Biochemist: The target is a HEPN domain-containing protein from the TACK group: MADPYVEVLRRRSLGFLDNAKDSFQRGDYDLTLFHIEQFLQLYLKHLLYKKIGAYPKSHSLTLLFKEVQKVYANDALSEFYSKNLETVNLLEDVYITSRYLPREYDRELAERLLKFAEKALEVLKWPERR

The starting nanobody, numbered sequentially, is: QVQLVESGGGLVQAGGSLRLSCAASGFTISTSIMYWYRQAPGKEREWVAAIAGKSDRTRYADSVKGRFTISRDNAKNTVYLQMNSLKPEDTAVYYCNVSLEGRNGRVRDYWGQGTQVTVSA

Folding the sequences together gives this model.
Amino acid sequence: MADPYVEVLRRRSLGFLDNAKDSFQRGDYDLTLFHIEQFLQLYLKHLLYKKIGAYPKSHSLTLLFKEVQKVYANDALSEFYSKNLETVNLLEDVYITSRYLPREYDRELAERLLKFAEKALEVLKWPERR
Amino acid sequence: QVQLVESGGGLVQAGGSLRLSCAASGFTISTSIMYWYRQAPGKEREWVAAIAGKSDRTRYADSVKGRFTISRDNAKNTVYLQMNSLKPEDTAVYYCNVSLEGRNGRVRDYWGQGTQVTVSA
Repeated sequence: MADPYVEVLRRRSLGFLDNAKDSFQRGDYDLTLFHIEQFLQLYLKHLLYKKIGAYPKSHSLTLLFKEVQKVYANDALSEFYSKNLETVNLLEDVYITSRYLPREYDRELAERLLKFAEKALEVLKWPERR
Repeated sequence: QVQLVESGGGLVQAGGSLRLSCAASGFTISTSIMYWYRQAPGKEREWVAAIAGKSDRTRYADSVKGRFTISRDNAKNTVYLQMNSLKPEDTAVYYCNVSLEGRNGRVRDYWGQGTQVTVSA
């Protein structure tokens, strides 16, 4: 039987994506981006935990993506990451500086990043490519 | 300075055994996921085994399950790969690998120089 913590991580990560959508509807675009970053961080940890029973004690999306790529031989995931490096770096910066990200994030950026998050989920939920 | 040094490779007959070592310096292996990879001539580098966490959880590629065992000695800061029941298709350069986050958040991959394993029929 699978370790129940695998499902806990998955559910928590999807909760952050829901929170991002709620924050977007309220016009809080800083929180929208923060919750998108939290979603990705925890979903990547979920994938690592599912595969190898552990994950790094790190908040770095870059590290987490690299570790996932090491244990899941998935060209689509690797291509997605390489094509979206700038977006991943932006989200990592949001996490680091979330307290001092004033009103520099507008609705258009937040909406684009929500669409990015949905695309990321579609790639990540099928980590075993054939 | 982060360094990984593999050793223990060699020529062995099919059915034989080898033990590879990866001596790490410049970081503490007990807090990282440590990997073994291999690369056969003309092929992409492929994952072989991983050891992670303080509980020493391990995972293996299907092609080596039951034959290879990854382990580590935290006091020696060294990772091992015990390879039993070797087959000619295990012939490859074996690499130790880690990804580390630096002080400014930059993530770098570190690879050892590799150690050649050759399994003759």

Structural biologist: Every structure and outcome here is predicted, not measured.

Biochemist: What do the binder mutations R57->S and N97->Q do in the first trial?

Structural biologist: They are predicted to weaken binding. In CDR2, R57 forms a salt bridge with target D3 and hydrogen bonds to Y49 and the G53 backbone. In CDR3, N97 hydrogen bonds to target K70. The variant cannot be placed reliably, so neither change can be singled out.

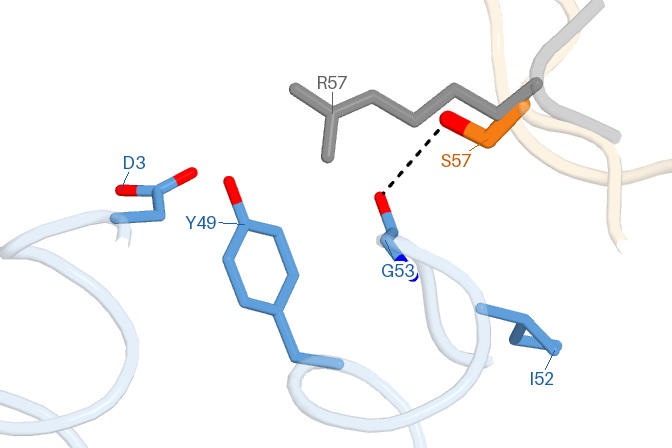
R57->S near target D3, Y49, I52 and G53, with the old side chain gray, the new one orange and target residues blue. Throughout, dashed lines are the polar contacts of just the one model drawn; a bond that most other predictions lack is treated as absent in the text.

Biochemist: What about A52->S with S99->I?

Structural biologist: The calculation strongly disfavors the pair. Binder A52 grazes target I52 and A54, while binder S99 hydrogen bonds to target K70. One site gains a hydroxyl and the other loses one, but without a dependable pose the cause is unclear.

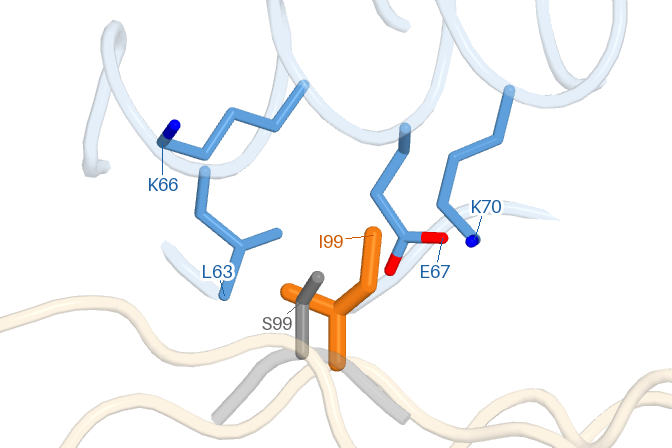
S99->I beside target L63, K66, E67 and K70.

Biochemist: And L100->T alone, in CDR3?

Structural biologist: The predicted effect is negative. The leucine has no stable target contact and the variant's placement is uncertain, so contacts don't explain it.

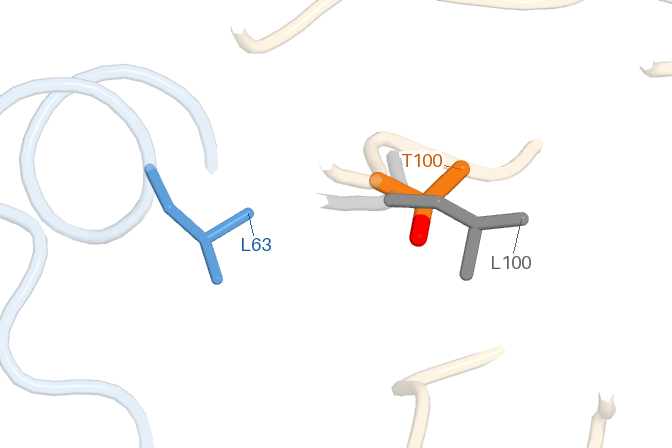
L100->T near target L63.

Biochemist: How do Y35->I and V107->L fare?

Structural biologist: They are predicted to destabilize the complex greatly. Y35, in CDR1, hydrogen bonds to target E67 and rests against E67, K70 and V71. V107, in CDR3, lies against target T62, L63 and K66. Isoleucine cannot supply tyrosine's hydrogen bond, and leucine may crowd the helix, though no reliable structure confirms either idea.

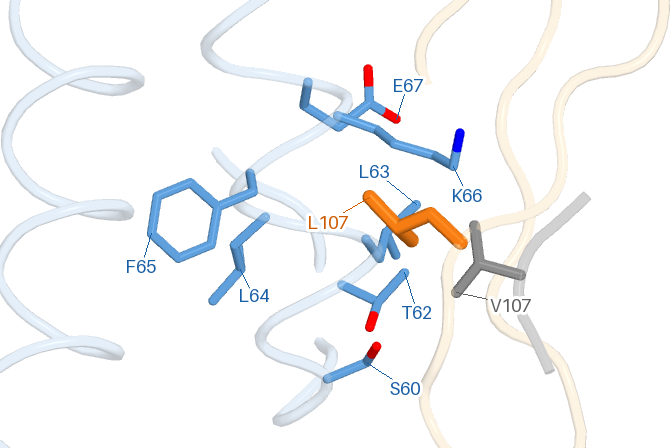
V107->L overlaid on the earlier pose, near target T62, L63 and K66.

Biochemist: What happens with T31->D and S99->T?

Structural biologist: They are predicted to improve binding, and this becomes the working design. Binder T99 keeps the hydrogen bond to target K70 and, with its extra methyl group, also meets L63. Position 31 in CDR1 has no steady contact before or after. Elsewhere, binder I33 gains contact with target E67, and binder S55 and R57 gain hydrogen bonds to the target backbone at I52 and K50, while binder R59 loses its bond at K51. Either mutation could be responsible.

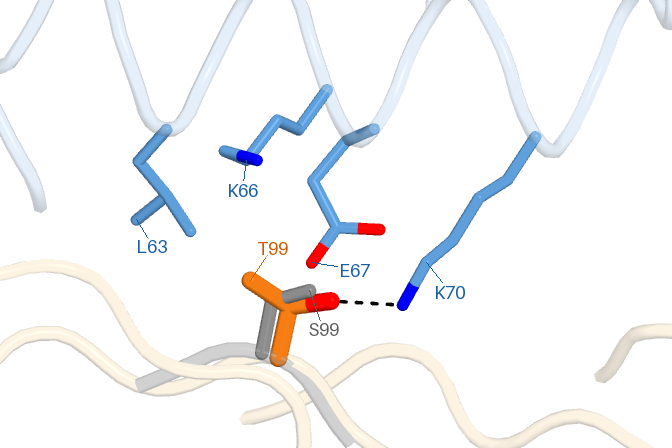
S99->T beside target L63, K66, E67 and K70.

Biochemist: From there, what do T99->I and V107->A do?

Structural biologist: The calculation favors them, and both are kept. I99 gives up the hydrogen bond but lies along target L63, K66, E67 and K70, probably suiting the leucine and the aliphatic stems of those charged residues. A107 retains valine's partners and adds a backbone hydrogen bond to target T62. Binder Y37 now hydrogen bonds to target K70, while binder E101 and R106 gain contacts with target S60 and N89. Isoleucine's earlier setback may therefore reflect A52->S or the different background.

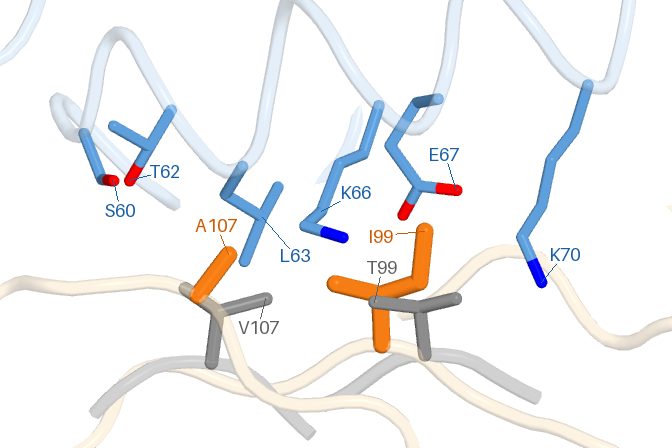
V107->A and T99->I against target T62, L63, K66, E67 and K70.

Biochemist: What about Y35->E with R57->N?

Structural biologist: The predicted effect is strongly negative. Binder Y35 hydrogen bonds to target E67 and covers K70 and V71, while binder R57 bonds to the target backbone at K50 and K51. The variant has no trustworthy pose, but replacing a ring with a negative charge near target E67 could be costly.

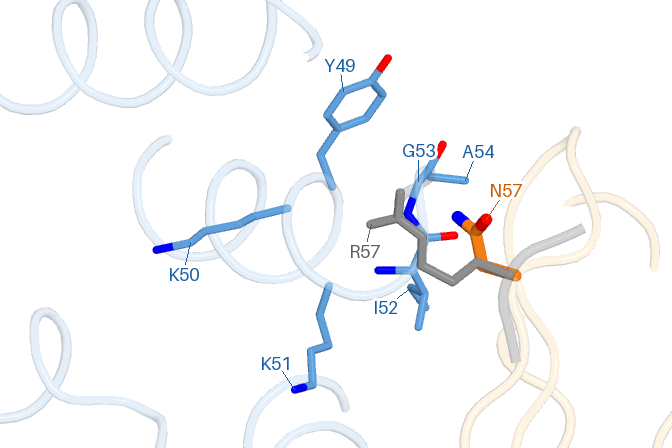
R57->N overlaid on the earlier pose, near target K50, K51 and I52.

Biochemist: How does L100->T fare on this working design?

Structural biologist: It is predicted to impair binding again. Either side chain only brushes target L63. Binder Y37 gains packing against target K70, but binder S55, R57 and E101 lose contacts with target G53, K50 and S60, respectively. The leucine may help indirectly by supporting CDR3's shape.

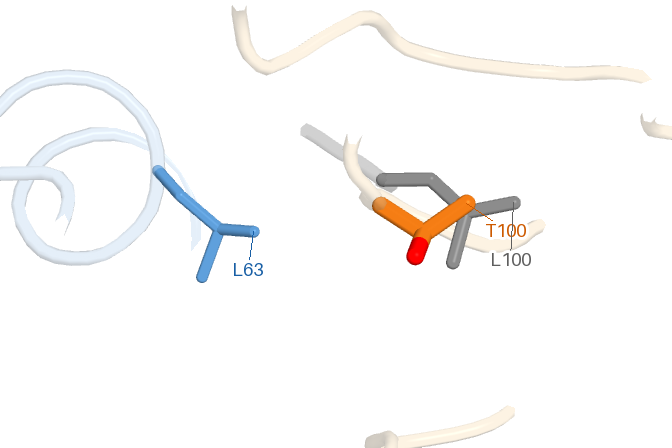
L100->T beside target L63.

Biochemist: And R59->H, in CDR2?

Structural biologist: Binding is predicted to weaken sharply. The arginine leans on target K51 and I52, despite sharing the lysine's positive charge. Histidine's shorter, rigid ring may fit poorly there, although its placement is uncertain.

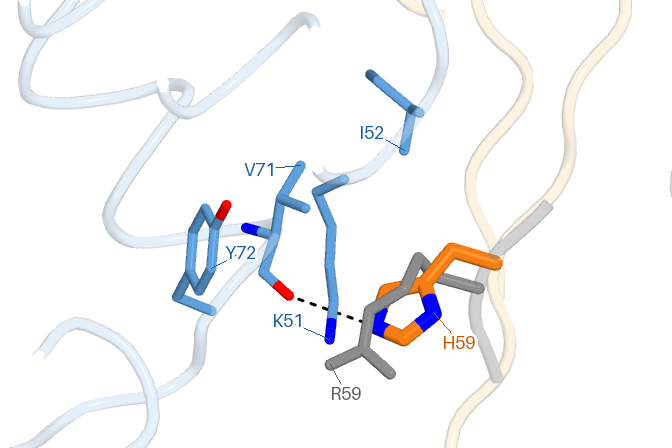
R59->H near target K51, I52, V71 and Y72.

Biochemist: What does R59->M do?

Structural biologist: It is predicted to stabilize the complex and joins the working design. Methionine keeps the contacts with target K51 and I52 and adds V71. It plausibly relieves charge repulsion while preserving the flexible reach that histidine lacks.

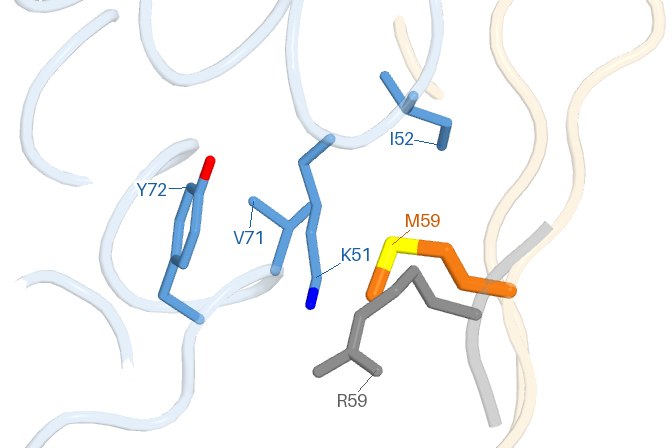
R59->M near target K51, I52, V71 and Y72.

Biochemist: How about D31->E with R106->Y?

Structural biologist: This trial is heavily disfavored by the calculation. Binder D31 now touches target K57, with a hydrogen bond between their backbones, whereas E31 merely skims target P56. In CDR3, R106 hydrogen bonds to target N89 and forms salt bridges with E92 and D93. Tyrosine still contacts all three, hydrogen bonding to D93, but has no charge to complement the acids. Both losses may contribute.

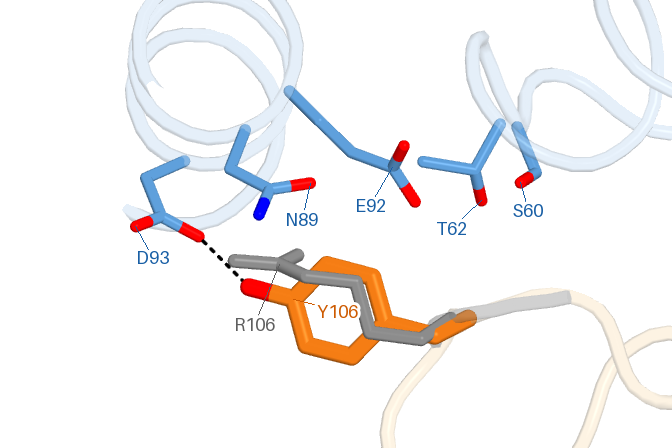
R106->Y facing target N89, E92 and D93.

Biochemist: What comes of I33->R and R57->D?

Structural biologist: They are predicted to impair binding severely, and no clear pose emerges. In CDR1, I33 nestles against target I52, P56 and E67, a partly nonpolar site that may not accommodate arginine. Aspartate's side chain also cannot donate the hydrogen bonds that binder R57 gives the target backbone.

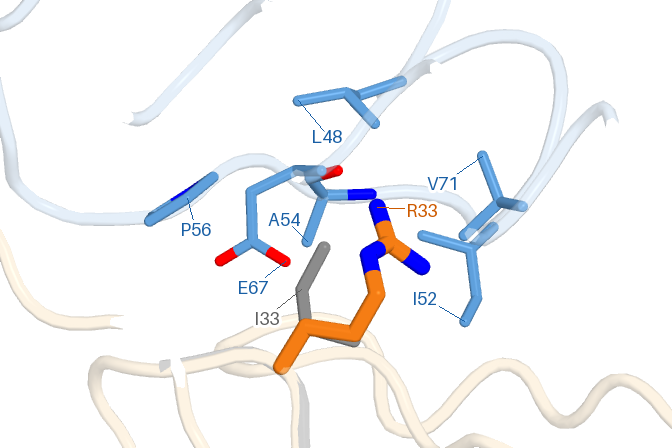
I33->R overlaid on the earlier pose, near target I52, P56 and E67.

Biochemist: And R57->F with A107->Q?

Structural biologist: A large negative effect is predicted. Phenylalanine cannot replace arginine's hydrogen bonds to target K50 and K51, and glutamine may be too bulky against target T62, L63 and K66. Both are inferences, since the variant's position is unresolved.

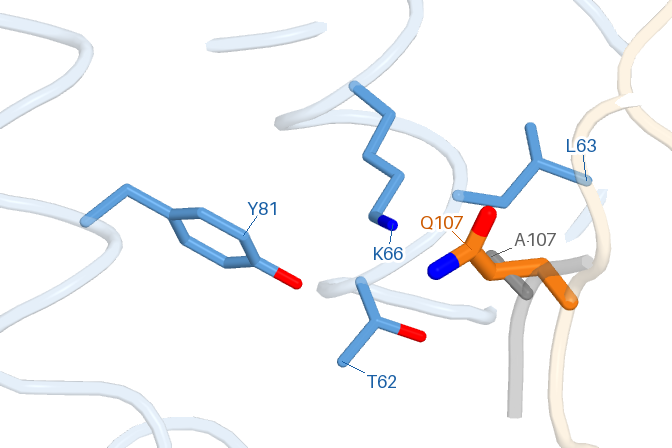
A107->Q near target T62, L63, K66 and Y81.

Biochemist: What about I33->L and Y35->A?

Structural biologist: Together they are predicted to destabilize the complex greatly. Alanine removes the hydroxyl serving target E67 and the ring covering K70 and V71. Leucine changes the shape presented to target I52 and P56. There is no dependable pose, and their effects cannot be separated.

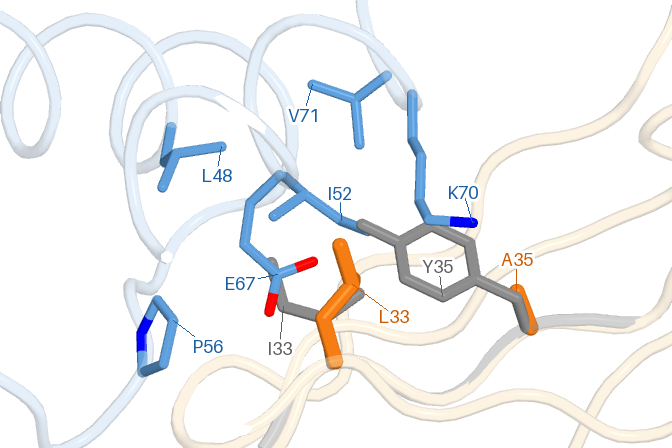
I33->L and Y35->A overlaid on the earlier pose, near target I52, P56, E67, K70 and V71.

Biochemist: How do D31->E and R57->N fare together?

Structural biologist: The predicted effect is about neutral, so the working design stays. Binder E31 only grazes target P56 and K57, while binder N57 touches target I52 and hydrogen bonds to its backbone. Binder I33 and S55 lose contacts with target I52, as does binder Y35 with target V71. This tolerance points toward Y35->E and R106->Y as the costly halves of their earlier pairs, though neither appears alone.

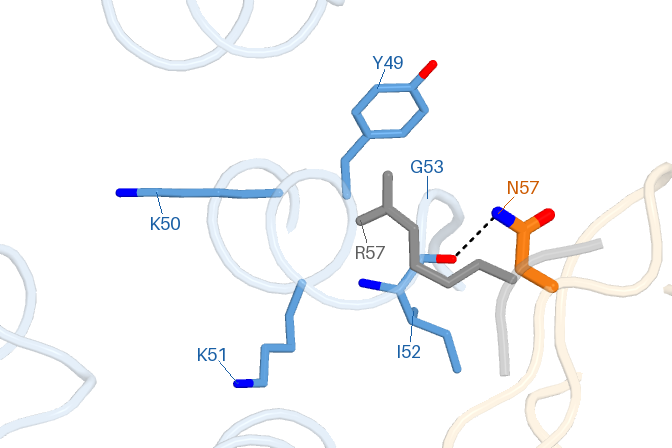
R57->N near target K50, K51, I52 and G53.

Biochemist: Which design is best overall?

Structural biologist: The one carrying T31->D, R59->M, S99->I and V107->A, which together are predicted to strengthen binding greatly over the start. Its interface is modelled with confidence, and its sequence is: QVQLVESGGGLVQAGGSLRLSCAASGFTISDSIMYWYRQAPGKEREWVAAIAGKSDRTMYADSVKGRFTISRDNAKNTVYLQMNSLKPEDTAVYYCNVILEGRNGRARDYWGQGTQVTVSA

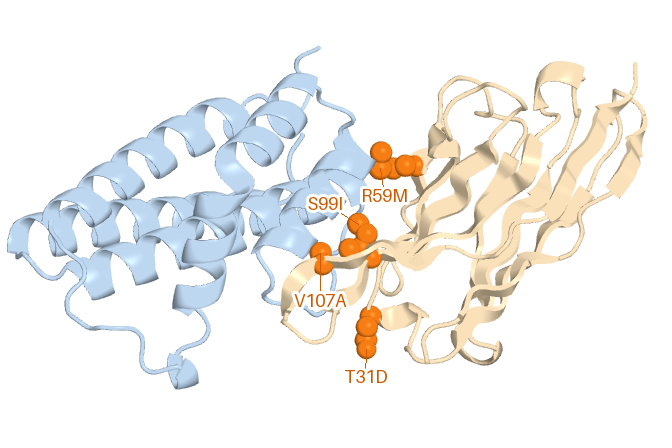
The final complex, with the target pale blue, the binder pale orange and side chains that differ from the start as orange spheres.

Biochemist: What does this target want from a binder?

Structural biologist: The predictions favor nonpolar packing along the target helix from T62 to V71, with binder I99 and a small A107, supported as a pair. Polar partners surround them: binder Y35 bonds to target E67, while binder Y37, N97 and D109 engage target K70. Near target K51 and I52, a flexible, uncharged methionine at binder position 59 is the only gain traced to a single mutation. The predictions also favor keeping binder I33 against target I52 and P56, and a positive R106 facing target E92 and D93. At binder position 57, a hydrogen bond donor seems suitable, whether arginine or, in one pairing, asparagine.

They disfavor histidine at binder position 59 and threonine at 100, despite the latter's minimal contact. Replacing binder Y35 or I33, or going larger than valine at 107, also looks unfavorable, though that evidence comes only from paired mutations.